Shaping a nanobody against a DUF971 family protein

Our target is a DUF971 family protein from Candidatus Kryptonia: MLCPTKIERVNDKLKFTWNDGYESVLSLKFLRDNCPCAVCSAERDESSLIKLPVSGQYEIKEINLVGNYGIQITWGDGHNTGIYDFEYLRNLKEE

Our starting nanobody, numbered sequentially along its chain, is: EVQLVESGGGLVEAGGSLRLSCVASGLTFRILTMAWFRQVPGQEREFVSHISWIDDRTYYADSVKGRFTISRDNAKNAMYLQMNELKPDDTAVYYCAASPSLRSRLTTPEQYNFWGQGTQVTVSS

Modelled complex:
């Protein structure tokens, strides 16, 4: 089963070390912009929407593990409806 | 399964120092916060300090601030508590605890899902 063995913060990024030895580094901004919740996903699919910046939206307020399959991030603006499952996180590519 | 093992307890004279260690093993990705609690027989577990397992931010109970220092070694999955200027009132069983949650204040035992067996610290006057 694919899962991280370690999660670390490095400046404005999260570094994931995976149980197969792979490492991925994703910025907080990228993670927020790719929140998998239904609302955020729908907004990305509607490319004509303009989103105004919100104070704290790229800052982590809380992180909770969800079962054995993912994490929930509460952002500084209060947004917390996305569950980043490990398969989704592993397949995210920044840059 | 997360497993936590404390060590470093013992007998020390008042004014002395001790360093506690806690090593985590098993499914350690389930750890986002680690903490020290302590308990005197007949009393509830008392929060001492916690540290973020992601970014090293720390928080201390007022009774130990300035005397105790929490730290971690990410490579070893280990947490430490350096206890200086020990007082008889610091006598207790010290427990390592871990939570799958990260937030600025995690000061109650109910917020922690994984616990060690404890290590005795005795401070003689």
């Amino acid at each position: 089963m694919l899962c991280p063995t370690k999660i670390e913060r490095v400046n404005d990024k999260l570094k994931f070390t995976w149980n197969d030895g792979y490492e991925s580094v994703l910025s907080l901004k990228f993670l927020r912009d790719n929140c998998p919740c239904a609302v955020c996903s729908a907004e990305r699919d509607e490319s004509s929407l303009i989103k105004l910046p919100v104070s704290g939206q790229y800052e982590i307020k809380e992180i909770n593990l969800v079962g054995n399959y993912g994490i929930q991030i509460t952002w500084g603006d209060g947004h917390n409806t996305g569950i980043y499952d490990f398969e989704y996180l592993r397949n995210l590519k920044e840059e | 399964e997360v497993q936590l093992v404390e060590s470093g307890g013992g007998l020390v004279e008042a004014g002395g120092s001790l360093r506690l260690s806690c090593v985590a093993s098993g499914l350690t990705f389930r750890i986002l916060t680690m903490a020290w609690f302590r308990q005197v027989p007949g009393q509830e577990r008392e929060f001492v300090s916690h540290i973020s397992w992601i970014d090293d931010r720390t928080y201390y109970a007022d009774s130990v601030k300035g005397r105790f220092t929490i730290s971690r070694d990410n490579a070893k999955n280990a947490m430490y508590l350096q206890m200086n200027e020990l007082k008889p009132d610091d006598t207790a069983v010290y427990y390592c605890a871990a939570s799958p949650s990260l937030r600025s204040r995690l000061t109650t035992p109910e917020q922690y899902n994984f616990w060690g067996q404890g290590t005795q610290v005795t401070v003689s006057s």

Every structure and every effect on binding here is a prediction from a model, plausible but unmeasured.

We begin with S101V in the nanobody's CDR3, where Ser101 hydrogen-bonds to the target's Asn64. The modelled interface improves. Valine gives up that bond and rests against the target's Glu62 and Asn64, so covering this stretch of strand seems to be worth more than the hydroxyl was. This design becomes the parent, the best so far, on which we build.

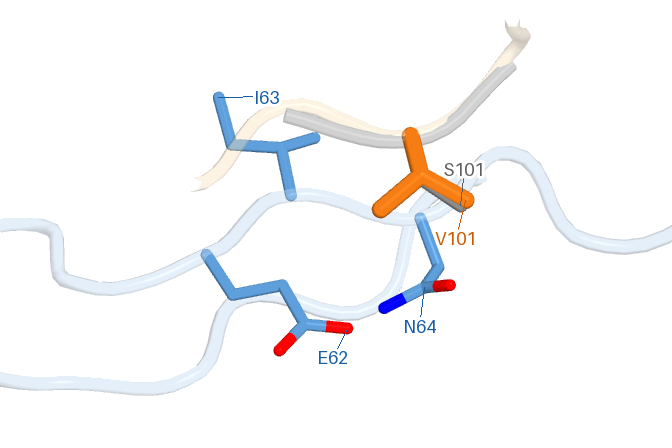
S101V beside the target's Glu62, Ile63 and Asn64, with the old side chain gray, the new one orange and target residues blue. Only one of the repeated predictions is pictured each time, with dashes for its possible hydrogen bonds; the text follows the consensus of the predictions, so the two can differ.

Next comes R30L in CDR1, replacing an arginine that hydrogen-bonds to the target's Asn68. Here the modelled interface improves greatly. Leu30 settles against the target's Pro4, Thr5 and Ile7. Elsewhere, the binder's Leu32 trades Leu65 for Ile7, and its Arg57 reaches the backbone of Ile60. A largely nonpolar patch probably suits a compact hydrocarbon better than a long, charged side chain. Leu30 joins Val101 in the parent.

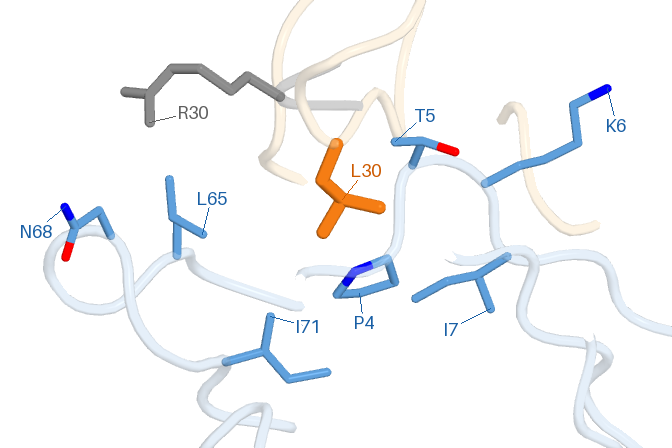
R30L among target residues including Pro4, Thr5, Ile7 and Asn68.

Back in CDR3, P100W replaces a proline lying against the target's Leu65. The modelled interface deteriorates. Tryptophan still touches Leu65 but finds no new partner, and the binder's Leu30 and Leu32 lose Pro4 and Ile7 respectively. Its bulk, or the loss of proline's rigidity, may unsettle the fit. We keep the proline.

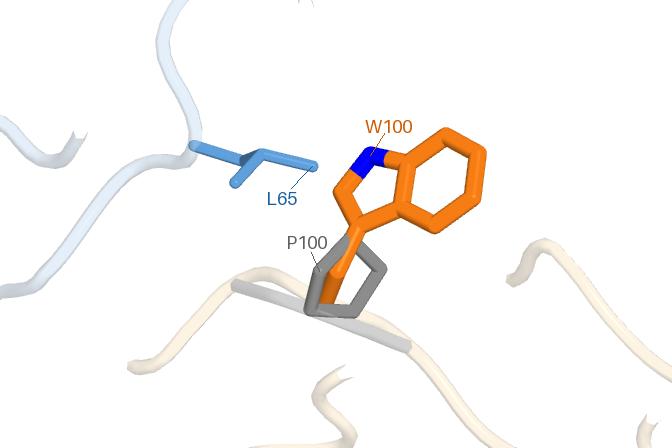
P100W next to the target's Leu65.

Two residues along, we try L102S. The binder's Leu102 meets the target's Ile63 through both side-chain packing and a hydrogen bond between backbones. With serine, the modelled interface deteriorates sharply. The backbone bond survives, but this residue's packing is gone, and the binder's Ile54 shifts from Ile7 to Ile63. The hydrophobic side chain apparently supplies something that backbone pairing cannot, and leucine stays.

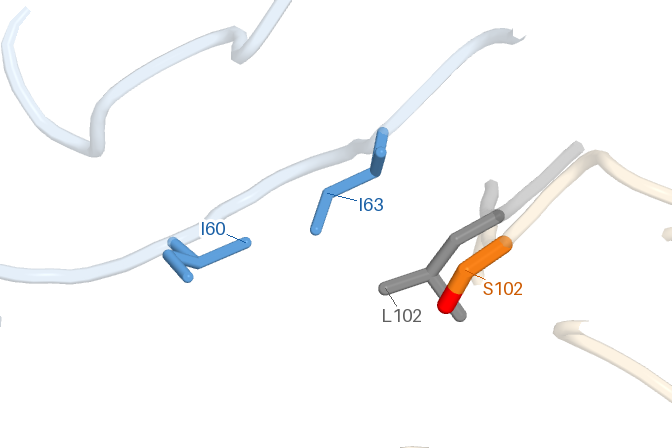
L102S with the target's Ile60 and Ile63.

The next round, L30H, revisits the leucine that sits on the target's Pro4, Thr5 and Ile7. We see a large deterioration in the modelled interface. Histidine leaves that patch and only grazes Leu65 and Asn68, while the binder's Leu32 and Arg57 lose their holds on Ile7 and Ile60. Like arginine, the polar ring seems a poor match for the patch, so the parent stands.

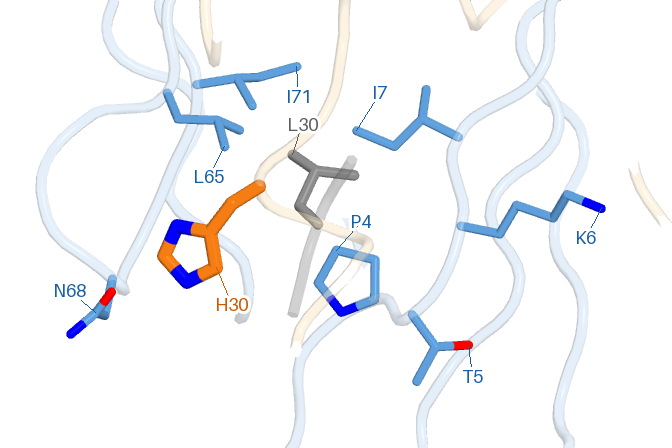
L30H with target residues including Pro4, Thr5, Ile7, Leu65 and Asn68.

Now consider R103Y in CDR3, where arginine lies along the target's Glu62 and hydrogen-bonds to Asn64. Again the modelled interface deteriorates badly. Tyrosine makes contacts of its own, packing against Ile60 and Ile63 and hydrogen-bonding to Arg9 and the Ile63 backbone. But the nanobody shifts, and its Leu30 comes off Pro4, Thr5 and Ile7. Gains in one loop probably cost a more valuable fit in another. We retain Arg103.

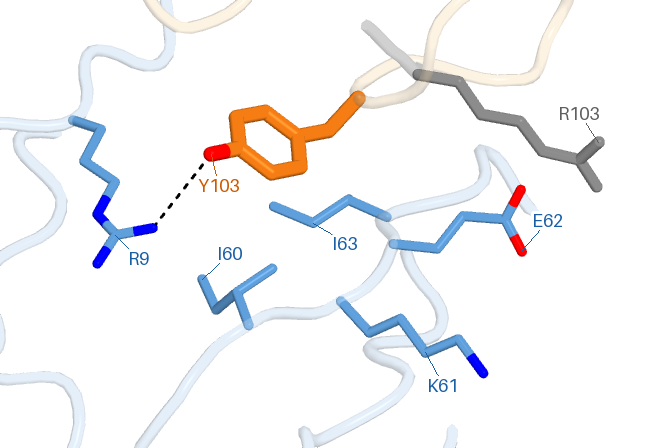
R103Y near the target's Arg9, Ile60, Glu62 and Ile63, with the old binder laid onto the new pose.

In CDR1, F29I replaces a phenylalanine that leans on the target's Leu65 in the parent. The modelled interface is essentially unchanged. Ile29 only brushes Thr5, which suggests that the ring's contact with Leu65 contributes little. With nothing gained, the mutation is set aside.

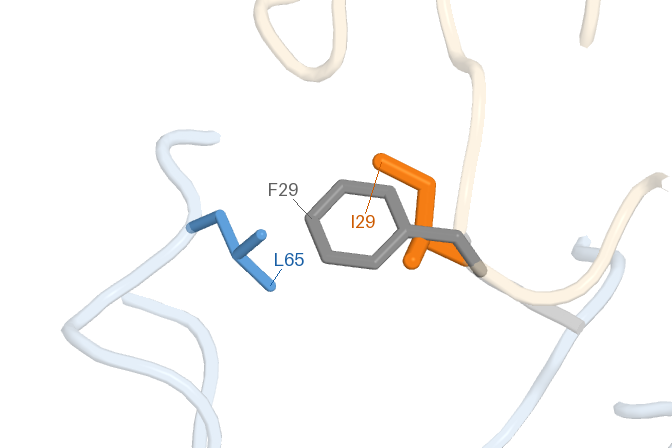
F29I near the target's Leu65.

F29D exchanges that same ring on Leu65 for a short, negatively charged side chain. The modelled interface holds about steady. Asp29 scarcely reaches the target's Pro4 and Thr5. Since a hydrocarbon and an acid are tolerated alike, this position probably lies at the rim of the site. The parent keeps Phe29.

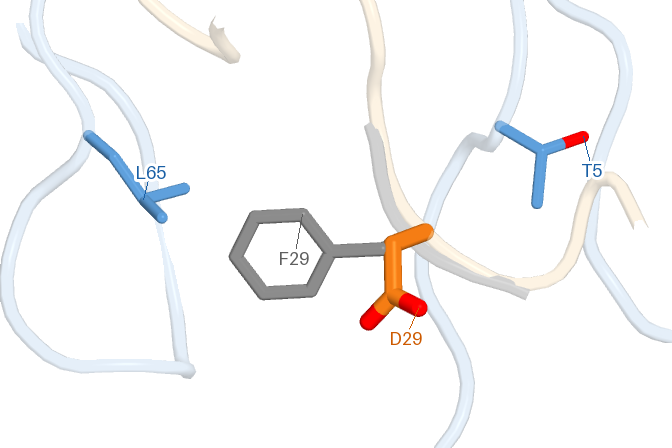
F29D with the target's Thr5 and Leu65.

With L30S, a small hydroxyl side chain replaces the leucine on the target's Pro4, Thr5 and Ile7. The modelled interface deteriorates severely, and the nanobody has no reliable placement, so we have no new contacts to read. Arginine, histidine and serine all fare much worse than leucine here, consistent with a need for enough nonpolar surface to cover the patch. Leu30 remains.

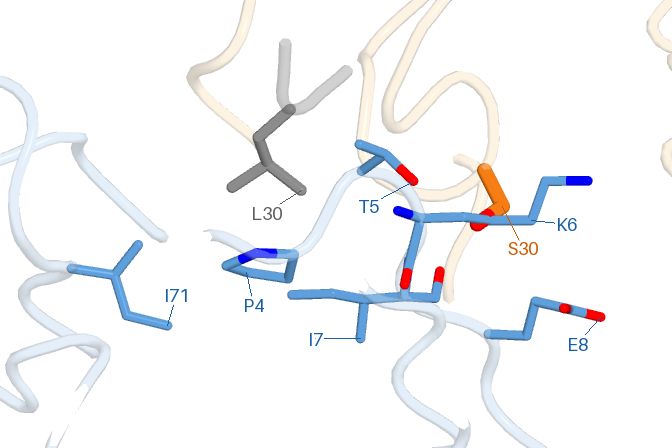
L30S laid onto the parent's pose, near target residues including Pro4, Thr5 and Ile7.

The following round combines L27W and F29S in CDR1. The binder's Leu27 barely reaches the target's Thr5, and its Phe29 rests on Leu65. Together, the mutations improve the modelled interface. Trp27 lies against Thr5 and Lys6 and hydrogen-bonds to the Thr5 backbone, while Ser29 only skims Pro4 and Thr5. The binder's Ile31 also gains a backbone-to-backbone bond with Thr5. Tryptophan offers both a broad face and a hydrogen-bond donor, which could explain the gain, but neither mutation is tested alone. Both go into the parent.

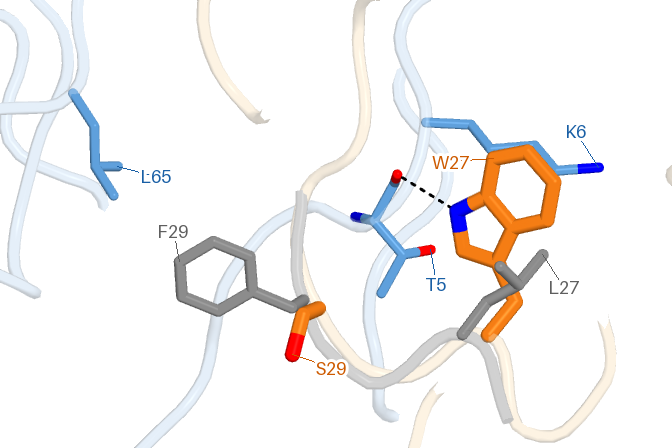
L27W and F29S with the target's Thr5, Lys6 and Leu65.

We then pair I31L in CDR1 with D55Y in CDR2. Ile31 makes that backbone bond to the target's Thr5, and Asp55 now hardly touches the target's Arg9. The modelled interface deteriorates drastically, leaving no dependable pose. Different branching at position 31 might disturb the loop, or tyrosine might be too bulky at 55. We cannot separate the two, and neither is kept.

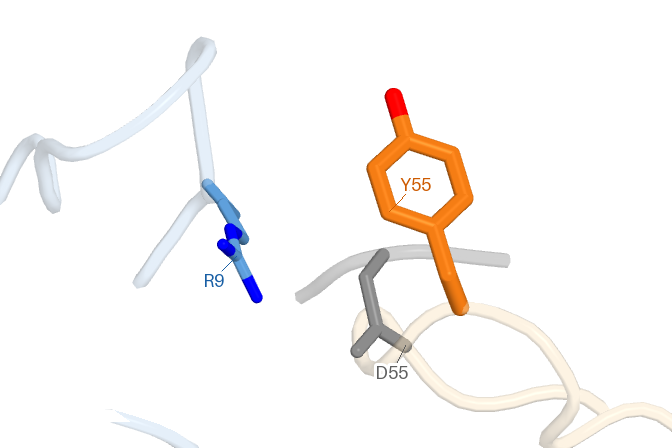
D55Y beside the target's Arg9, with the variant laid onto the parent's pose.

Another pair is I31S with R57Y. The binder's Ile31 and Arg57 hydrogen-bond to the target's backbone at Thr5 and Ile60 respectively. The result is a steep deterioration of the modelled interface. Ser31 only grazes Thr5, and Tyr57 finds no stable partner. The binder's Trp27 also loses its bond to Thr5 and its packing on Lys6, and a new salt bridge from Arg103 to the target's Glu62 does not make up the difference. CDR1 appears to loosen, though either mutation could be responsible. We drop both.

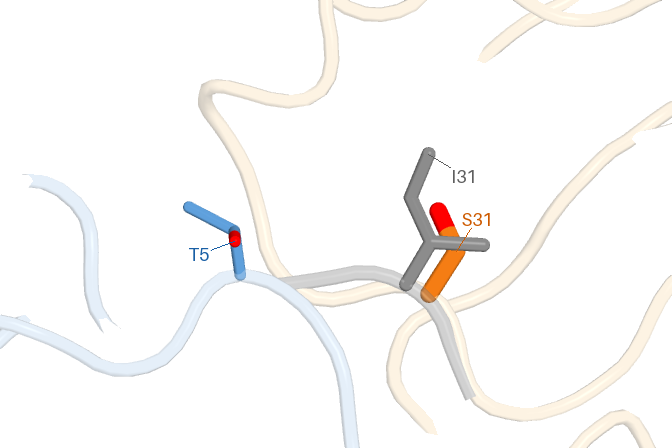
I31S next to the target's Thr5.

D55G, on its own, removes the CDR2 side chain that lightly touches the target's Arg9. The modelled interface deteriorates heavily, and no trustworthy pose emerges. So faint a contact does not explain this. Aspartate may help shape the loop, or offer a favorable charge near Arg9, and glycine would lose either benefit. Asp55 stays.

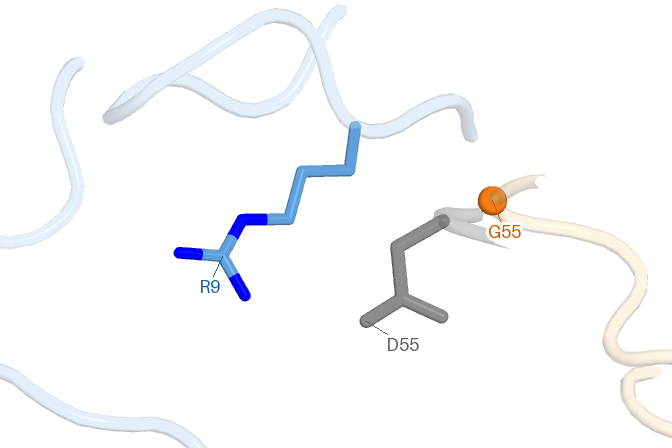
D55G beside the target's Arg9.

Now W27D replaces the tryptophan that covers the target's Thr5 and Lys6 and bonds to the Thr5 backbone. This makes the modelled interface deteriorate markedly. Asp27 holds no lasting contact, even with a lysine nearby. The binder's Ile31 loses its bond to Thr5, and framework Asn77 loses its bond to Lys6. The large ring probably helps seat this whole region against the strand, and we keep it.

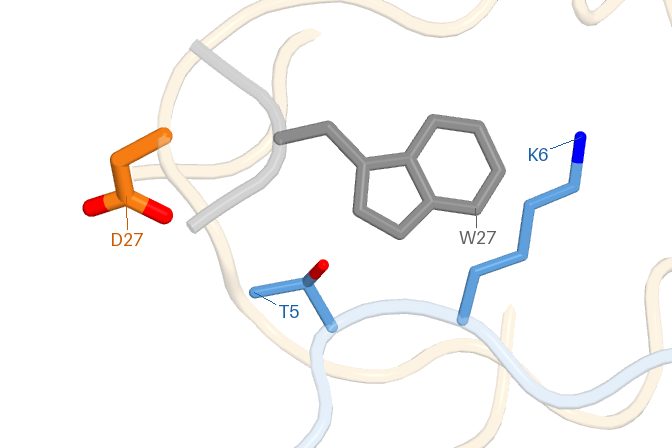
W27D with the target's Thr5 and Lys6.

Staying in CDR1, we combine T28Q and L32D. Thr28 just brushes the target's Cys3, Thr5 and Asn19, whereas Leu32 packs against its Ile7 and Ile63. The modelled interface deteriorates a great deal, with no credible placement of the nanobody. Putting a charge against two isoleucines is the likelier cause, although this round cannot clear the glutamine. The parent is left as it is.

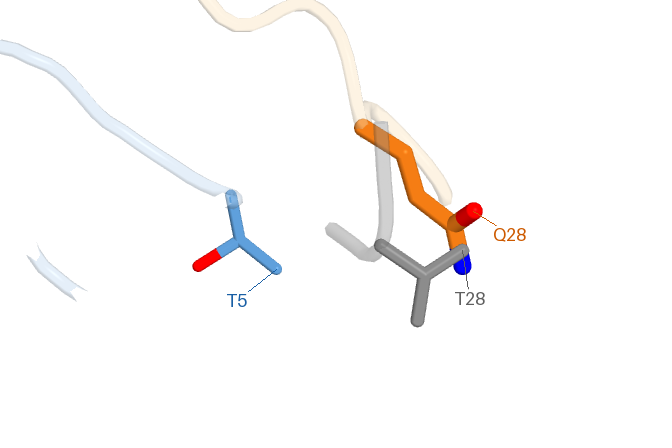
T28Q near the target's Thr5.

I31Q alters only the binder residue whose backbone pairs with the target's Thr5. Once more the modelled interface deteriorates sharply, and the pose becomes uncertain. Glutamine could in principle make the same backbone bond, so the contacts do not account for the loss. Isoleucine's branched, nonpolar side chain may hold CDR1 in shape, which would also fit the paired rounds with leucine and serine. We retain Ile31.

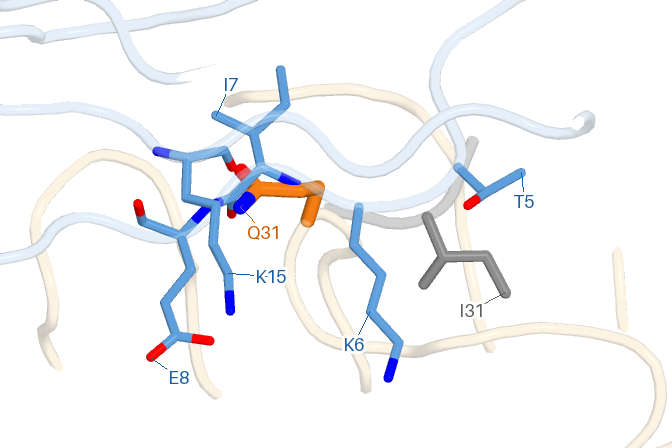
I31Q laid onto the parent's pose, near target residues including Thr5, Lys6 and Ile7.

The best design overall carries L27W, F29S, R30L and S101V, and its modelled interface is confidently placed and greatly improved over the start. Its sequence is: EVQLVESGGGLVEAGGSLRLSCVASGWTSLILTMAWFRQVPGQEREFVSHISWIDDRTYYADSVKGRFTISRDNAKNAMYLQMNELKPDDTAVYYCAASPVLRSRLTTPEQYNFWGQGTQVTVSS

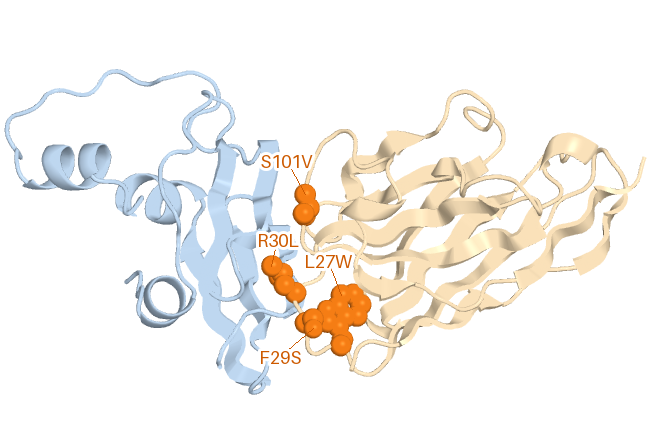
The whole final complex, with the target pale blue, the binder pale orange and side chains that differ from the start as orange spheres.

So what does this target want? The predictions favor a binder that covers two stretches, Pro4 to Arg9 and Ile60 to Leu65, with hydrophobic packing and hydrogen bonds to the backbone. On the binder, that means leucine at 30 over Pro4, Thr5 and Ile7, leucine at 102 on Ile63, and probably leucine at 32 across both isoleucines. It means tryptophan at 27 over Thr5 and Lys6, isoleucine at 31, proline at 100 against Leu65, and arginine at 103 beside Glu62 and Asn64. Valine is preferred to serine at 101, although it has no clear contact in the final model. Ile54 pairs with the target's Arg9, Arg57 with Ile60, and framework Asn74 and Asn77 with Lys6, but none of these is tested alone.

Position 29 appears to leave room for choice. The predictions argue against polar side chains at 30 and 102, an acid at 27, a bulky ring at 100, and any new contact that pulls Leu30 off its patch. They also favor leaving Ile31 and Asp55 alone, since a side chain can matter even when it hardly touches the target.